An exposed β-strand surface poses a mixed chemical problem. Its backbone may offer hydrogen bonds, while its side chains set greasy groups beside charged ones, so a binder has to cover the former without stranding the latter away from water. Here the surface belongs to a DUF2057 domain-containing protein from Gammaproteobacteria, and the binder is a nanobody. Every structure and binding effect below is inferred by computation, and none is measured.

Target sequence: MKKLLLSAVVLGMSLAVSAETYDVSASYSAGTEYSGELVFRVDEGKSASFSNEQVQSFAVVVSKKTDSQVLVNFDFAGGAYKSEAEVVLELDQPTEFNFNDQKFTFLVKKHSS

Starting nanobody: QVQLQESGGGLVQAGGSLRLSCAASGRTSDIAAMGWYRQAPGKEREFVATILVLGSTDYADSVKGRFTISRDNAKNTVYLQMNSLKPEDTAVYYCAAAVLSPSSVFFGRPDFDYWGQGTQVTVSS

Here is the predicted structure of the unmutated complex.
């Protein structure tokens, strides 16, 4: 009981820190047949994922790095095109990344209610 | 709590051009997409164009190549440049906005939550 409560207190201290919420705009381009833009809201550390007839998966996780920067972990699979990356982004600035003939642009904003 | 105000409508000769503006106010930080619809007398409202946050656009087939949607993020304003206007473009043009919520994902032609009052465009032959 005490050791479980101590472990829960450590976990509870982590959970007591308010998780940030982010508004994400993500565009992707892979070859000539895989392109699009997604706009969504996601809580810090949670995965936001998308799939359709053309894109097997596109998944994004955002974590706070500093007051002005976030860490974005993403993976993309469309046909034979695949990317997994972890990138540091400035908030409020569209940032473009090119990987293996694939282009990704992220704009991440902190959501405040 | 987004308010939309269109402007720039008017009377124009066939073959002419007109630029519509739509200024958004209120909780504009929640806007995921903006777009334009139109309604001619006796017809159903129809989709014209949409633009997403990073600039991806979509157009109705009837306006492709003639109309261009664009936006100025600093002003929270979306524009519709209408060129090569035809009498059948005569309609009330409505600005629309789709807003983010915890369960929403926007792509392509989203469902729109907020609408402006409309601005009349009349194209004479």
């Amino acid at each position: 009981m005490k050791k479980l409560l101590l472990s829960a207190v450590v976990l509870g201290m982590s959970l007591a820190v308010s998780a940030e919420t982010y508004d994400v705009s993500a565009s992707y381009s892979a070859g000539t047949e895989y392109s699009g833009e997604l706009v969504f809201r996601v809580d810090e550390g949670k995965s936001a994922s998308f799939s359709n007839e053309q894109v097997q998966s596109f998944a994004v996780v955002v974590s706070k790095k500093t007051d002005s920067q976030v860490l974005v972990n993403f993976d993309f699979a469309g046909g034979a095109y695949k990317s997994e990356a972890e990138v540091v982004l400035e908030l409020d600035q569209p940032t473009e990344f090119n990987f293996n003939d694939q282009k990704f642009t992220f704009l991440v904003k902190k959501h405040s209610s | 709590q987004v308010q939309l105000q269109e402007s720039g409508g008017g009377l124009v000769q066939a073959g002419g051009s007109l630029r519509l503006s739509c200024a958004a106010s209120g909780r504009t930080s929640d806007i995921a997409a903006m777009g334009w619809y139109r309604q001619a007398p006796g017809k159903e409202r129809e989709f014209v164009a949409t633009i997403l946050v990073l600039g991806s656009t979509d157009y109705a087939d009837s306006v492709k190549g003639r109309f261009t949607i664009s936006r100025d993020n600093a002003k929270n304003t979306v524009y519709l440049q209408m060129n090569s206007l035809k009498p059948e473009d005569t309609a009330v043009y409505y600005c629309a906005a789709a807003v983010l919520s915890p369960s929403s994902v926007f792509f392509g032609r989203p469902d729109f939550d907020y609408w402006g009052q409309g601005t009349q465009v009349t194209v004479s032959s």

Numbering runs sequentially along each chain and follows no antibody scheme. Target residues are labelled as such, and all others are the binder's. The starting nanobody is the first running best.

## Candidate 1: L54R/G55P

L54R/G55P, in CDR2, ranks far lower than the start. L54 originally lies against target S25, A26, S27, E37, T105 and L107, and both edited positions make backbone hydrogen bonds to target E37. The variant has no reliable pose. Burying a charge or constraining the loop with proline could each be responsible.

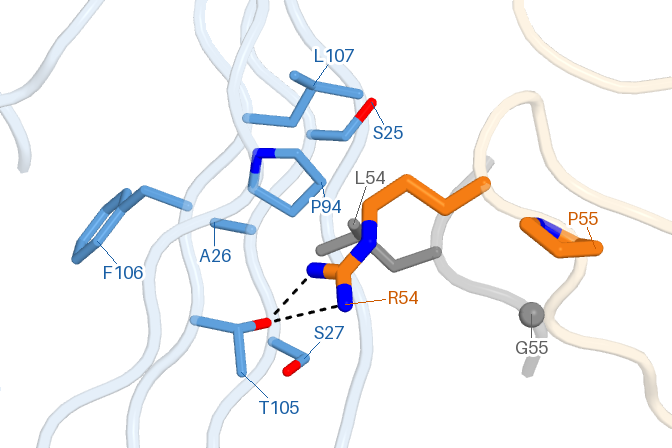
L54R/G55P near target S25, S27, T105 and L107, with old side chains gray, new ones orange and target residues blue. Dashes in these pictures mark polar contacts in a single prediction; the text goes by what most predictions agree on, which may be fewer bonds.

## Candidate 2: A32I/L52Y

A32I/L52Y is predicted to be strongly deleterious. In the start, A32 in CDR1 and L52 in CDR2 both touch target V39, and L52 also meets target E37. Enlarging both may crowd this spot, though the variant cannot be placed with confidence.

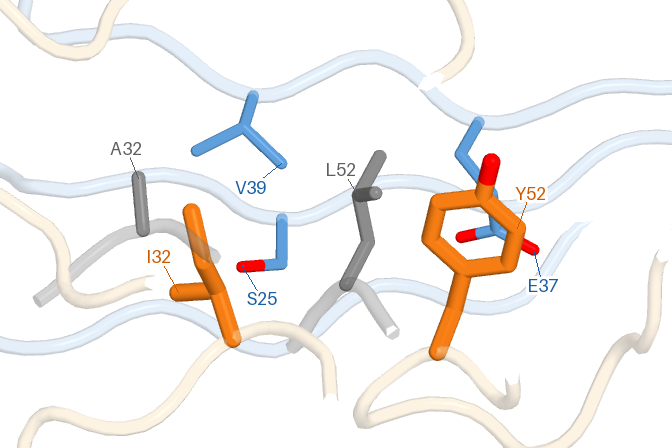
A32I/L52Y with target S25, E37 and V39.

## Candidate 3: L54T/G55R

L54T/G55R gives a much poorer predicted binder, with no dependable pose. Threonine offers less nonpolar surface to the patch around target S25 and L107, and arginine may disturb the backbone shape that lets G55 bond to target E37. The start remains the running best.

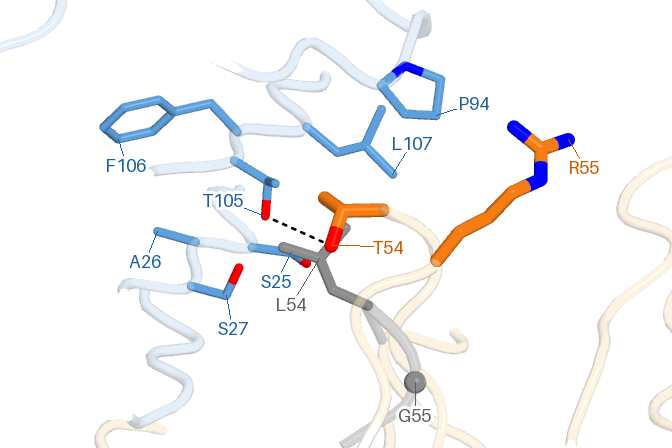
L54T/G55R beside target S25, S27, T105 and L107.

## Candidate 4: V105W

V105W, in CDR3, ranks higher and becomes the running best. Valine only grazes target L38, V39 and F40, whereas tryptophan rests against target F40 and F50. Its broad ring probably covers an aromatic patch that valine is too short to use.

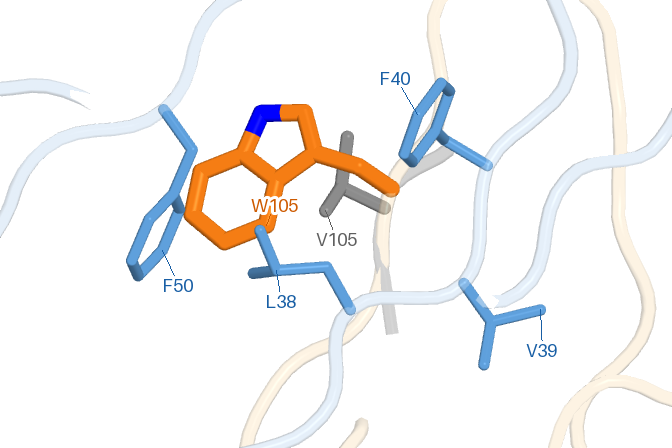
V105W with target L38, V39, F40 and F50.

## Candidate 5: S103G

S103G, in CDR3, is predicted to be deleterious and is set aside. Serine has no consistent target contact, and glycine merely brushes target R41. Extra loop flexibility with little in return may be the cost.

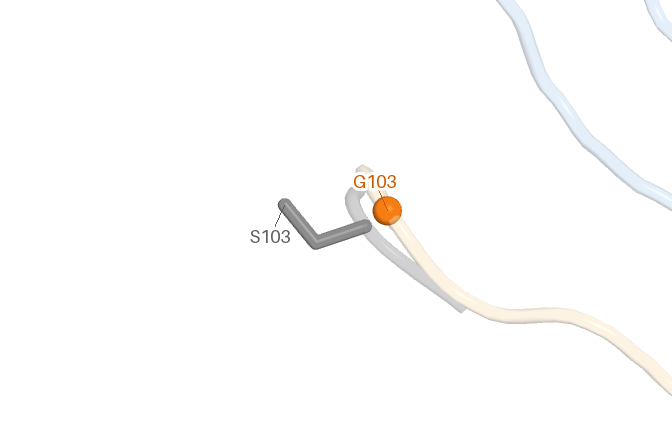
S103G, with no target residue near enough to draw.

## Candidate 6: L52D/S103G

L52D/S103G ranks far higher, and both edits join W105 in the running best. The pose shifts. Where L52 lay against target E37 and V39, D52 only skims target V39, and G103 now pairs its backbone with that of target R41.

CDR1 changes partners too. S29 gains a backbone hydrogen bond to target H111 and contact with target S113. D30 trades its salt bridge with target R41 for a backbone hydrogen bond and escapes the like charge of target D23, while A32 leaves target V39.

Since S103G alone ranks lower, L52D makes the difference in the glycine background, perhaps by favoring a pose in which G103 can bond. L52D is not tested alone.

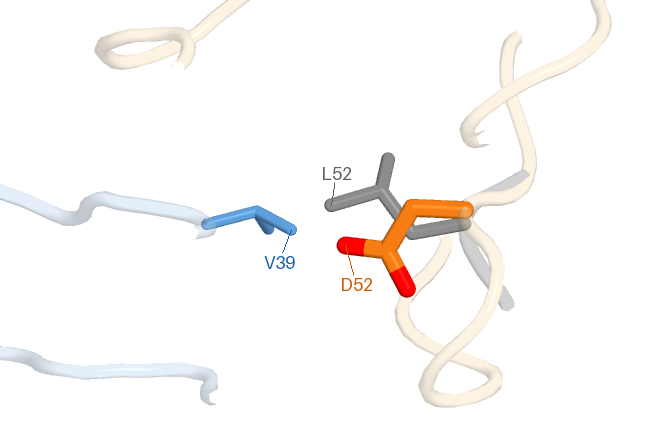
L52D beside target V39, with the old binder overlaid on the new pose.

## Candidate 7: D52G/S104T

With D52G/S104T, the design is a far poorer predicted binder. In the running best, D52 hardly meets target V39, while S104 in CDR3 pairs backbones with target R41. Branched threonine may distort that pairing, or glycine may loosen CDR2. No trustworthy pose emerges to distinguish these ideas.

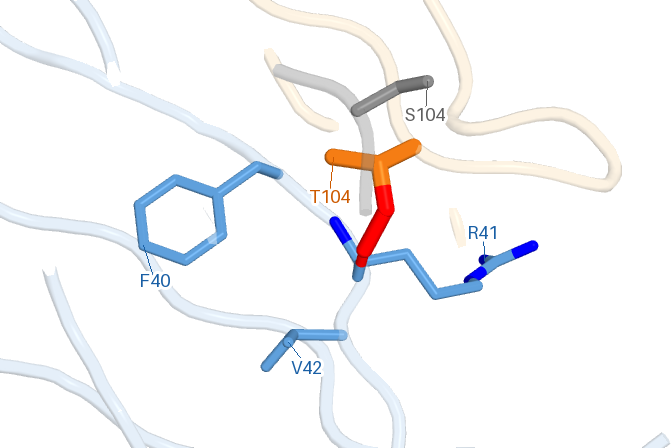
S104T with target F40, R41 and V42.

## Candidate 8: V53Y/F106M

V53Y/F106M ranks much lower. In CDR2, valine's contact with target D23 gives way to a glancing tyrosine contact with target K109. In CDR3, M106 keeps phenylalanine's packing and backbone bond with target V39, but L100 loses its contact with that residue. Either edit could be loosening the fit.

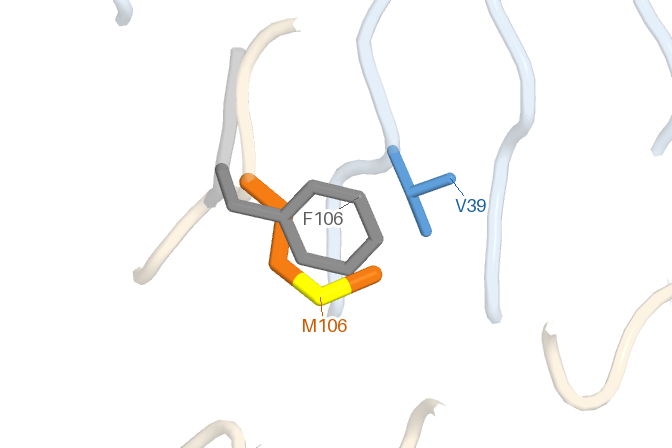
F106M beside target V39.

## Candidate 9: G103Y/W105Y

The CDR3 pair G103Y/W105Y is predicted to be highly deleterious. Y103 only brushes target R41, K46 and S47. Positions 103 and 104 lose their backbone pairing with target R41, and P102 leaves target D43. Y105 still covers target F40 and F50 and adds target L38, but lacks tryptophan's hydrogen bond to the target S49 backbone. New contacts from S29 to target R41 and from L100 to target F40 apparently cannot compensate.

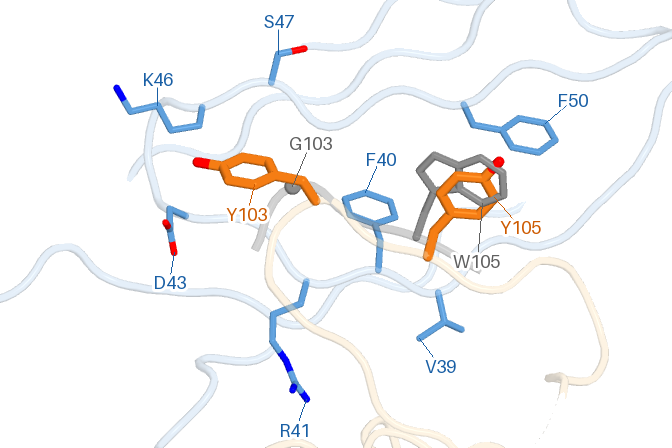
G103Y/W105Y among target F40, R41, K46, S47 and F50.

## Candidate 10: L100H

L100H, in CDR3, ranks far below the running best. Leucine sits against target V39 and R41 and makes a backbone hydrogen bond to the latter. A polar, flat imidazole may suit that space poorly, although the variant's placement is too uncertain to tell.

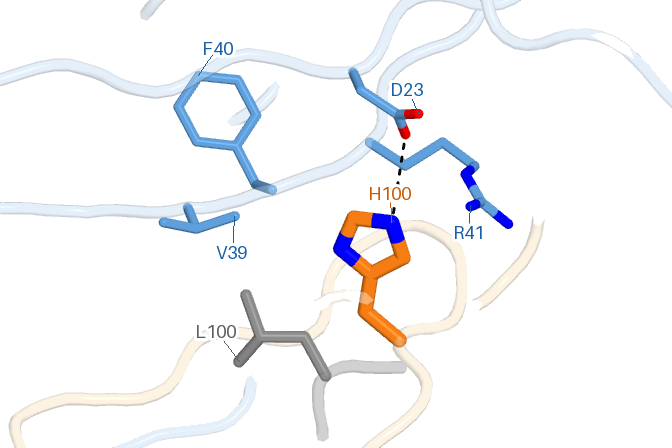
L100H with target D23, V39, F40 and R41.

## Candidate 11: D52E/G108E

D52E/G108E is predicted to be roughly neutral and is not carried forward. The longer E52 makes fuller contact with target V39. In CDR3, E108 keeps glycine's backbone pairing with target E37 and adds a hydrogen bond to that backbone, but brings the acidic side chains close. Gains and repulsion may cancel.

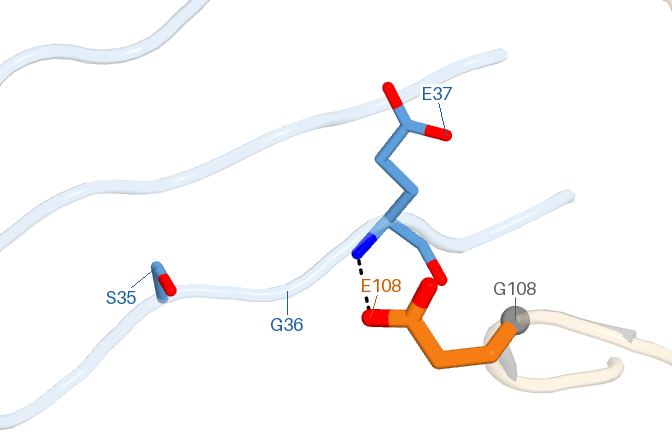
G108E alongside target S35, G36 and E37.

## Candidate 12: L54K

L54K makes a much poorer predicted binder. In the running best, leucine nestles among target D23, V24, S25, V39, L107 and K109. No convincing pose is found for lysine. Its charge is plausibly costly in a partly nonpolar site beside target K109, even with target D23 nearby.

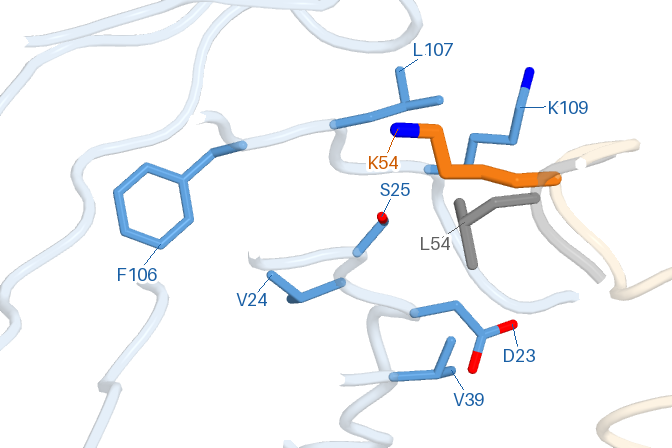
L54K overlaid on the earlier design's pose, near target D23, V39, L107 and K109.

## Candidate 13: I31Y

I31Y, in CDR1, ranks lower. Both residues make a backbone hydrogen bond to target R41, so the contacts leave this result unexplained.

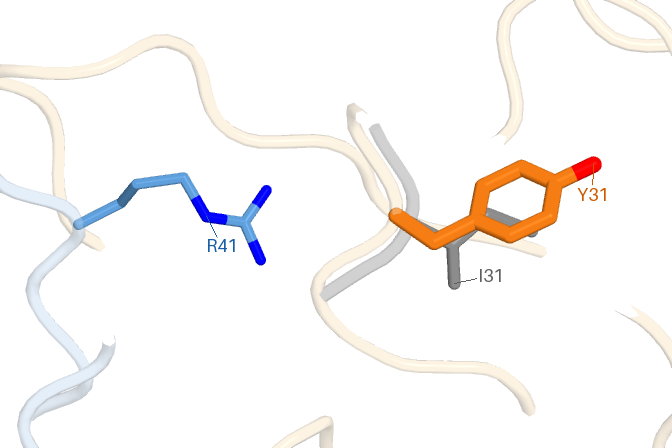
I31Y beside target R41.

## Candidate 14: W105M/F106V

W105M/F106V is predicted to be strongly deleterious. M105 touches target L38, F40, A48, S49 and F50 but cannot donate tryptophan's hydrogen bond. V106 keeps the backbone bond to target V39 without packing against it. S104 also loses its pairing with target R41, and F107 leaves target Y28. Although L100 gains target F40 and P102 gains target R41, the loop seems less well seated.

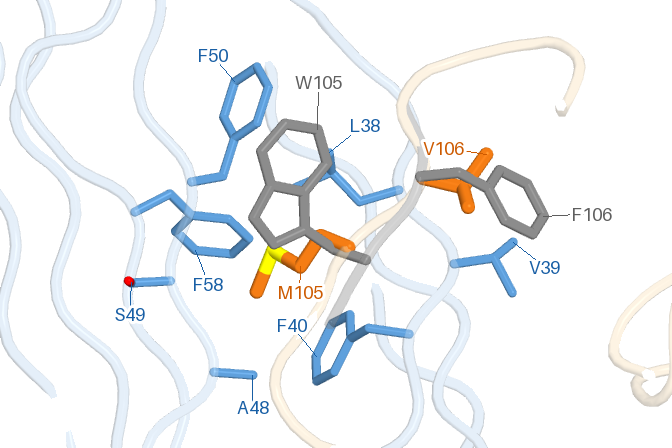
W105M/F106V with target L38, V39, F40, S49 and F50.

## Candidate 15: F106S

F106S ranks far lower. The backbone bond to target V39 survives, but the side-chain packing there disappears. This single edit suggests that backbone pairing is insufficient at this position and that phenylalanine's nonpolar bulk matters.

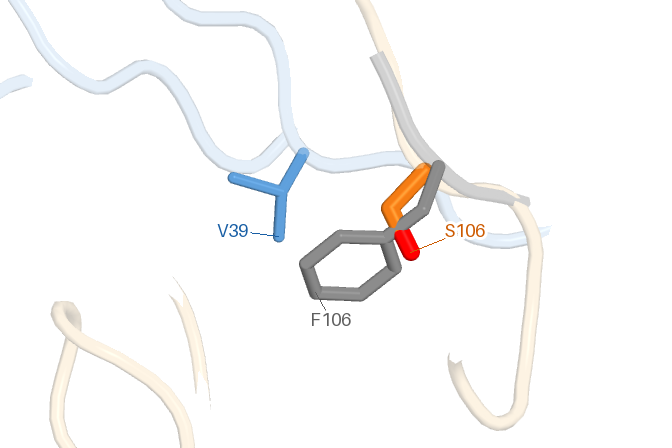
F106S next to target V39.

## Candidate 16: L100F

L100F yields a far poorer predicted binder. The ring keeps contact with target V39 and R41 and adds target F40, while W105 gains packing against target S49. However, D30, I31 and position 100 lose their backbone hydrogen bonds to target R41, S29 switches from target H111 to target R41, and D52 approaches the like charge of target E37. The larger ring appears to gain packing at the expense of the polar network.

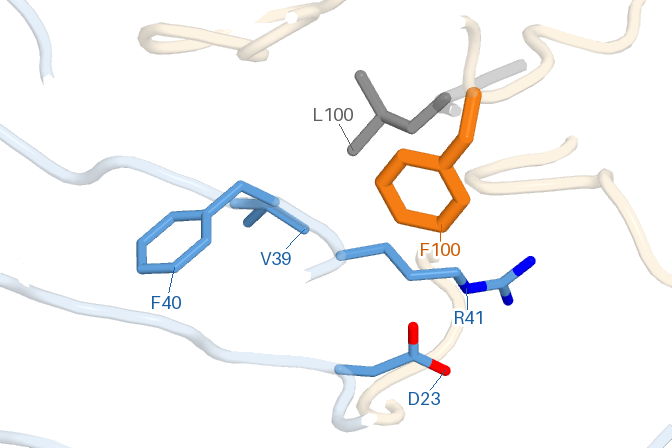
L100F among target D23, V39, F40 and R41.

## Candidate 17: L54F

L54F ranks about level with the running best and is not kept. Phenylalanine meets the same target residues as leucine: D23, V24, S25, V39, L107 and K109. This patch seems to accept a larger hydrophobe without rewarding it.

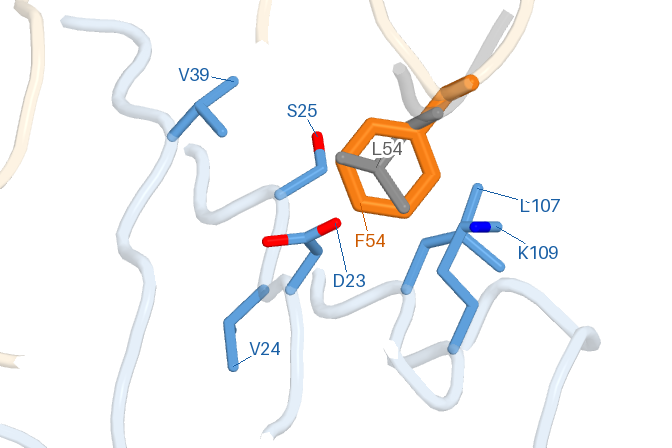
L54F with target D23, V24, S25, V39, L107 and K109.

## The overall best

Candidate 6, carrying L52D/S103G/V105W, is the overall best. It ranks far higher than the start, and its interface is predicted with confidence.

Final sequence: QVQLQESGGGLVQAGGSLRLSCAASGRTSDIAAMGWYRQAPGKEREFVATIDVLGSTDYADSVKGRFTISRDNAKNTVYLQMNSLKPEDTAVYYCAAAVLSPGSWFFGRPDFDYWGQGTQVTVSS

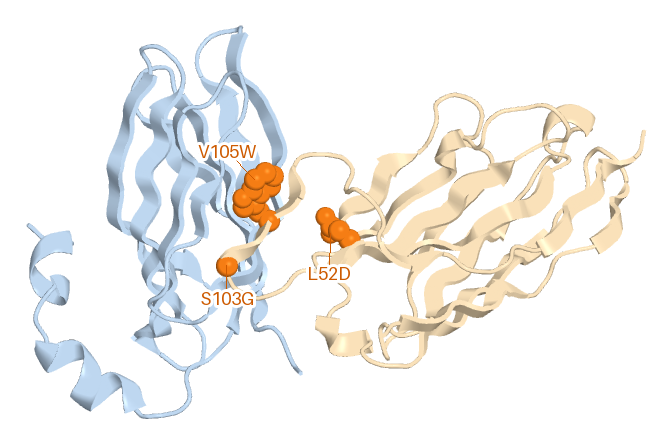
The final complex, with the target pale blue, the binder pale orange and the L52D/S103G/V105W side chains as orange spheres.

## What this target wants

The predictions favor a CDR3 that pairs its backbone along the target strand: G103 and S104 with target R41, F106 with target V39, and G108 with target E37. Aromatic side chains flank this pairing. W105 covers target F40 and F50 while bonding to the target S49 backbone, F106 covers target V39, and the unedited F107 meets target Y28, G36, L38 and F50.

Around that core, the predictions favor leucine at 100, where it accommodates the CDR1 backbone bonds to target R41, and leucine or phenylalanine at 54. Glycine at 103 is favored in combination with an acidic residue at 52, but not with leucine there.

They disfavor lysine at 54, histidine or phenylalanine at 100, serine at 106 and, less sharply, tyrosine at 31. Replacements of G55, G103, S104 or W105 also fare poorly, though only paired edits test them. Overall, added packing is a poor predicted trade when it costs the backbone hydrogen bonds around target R41.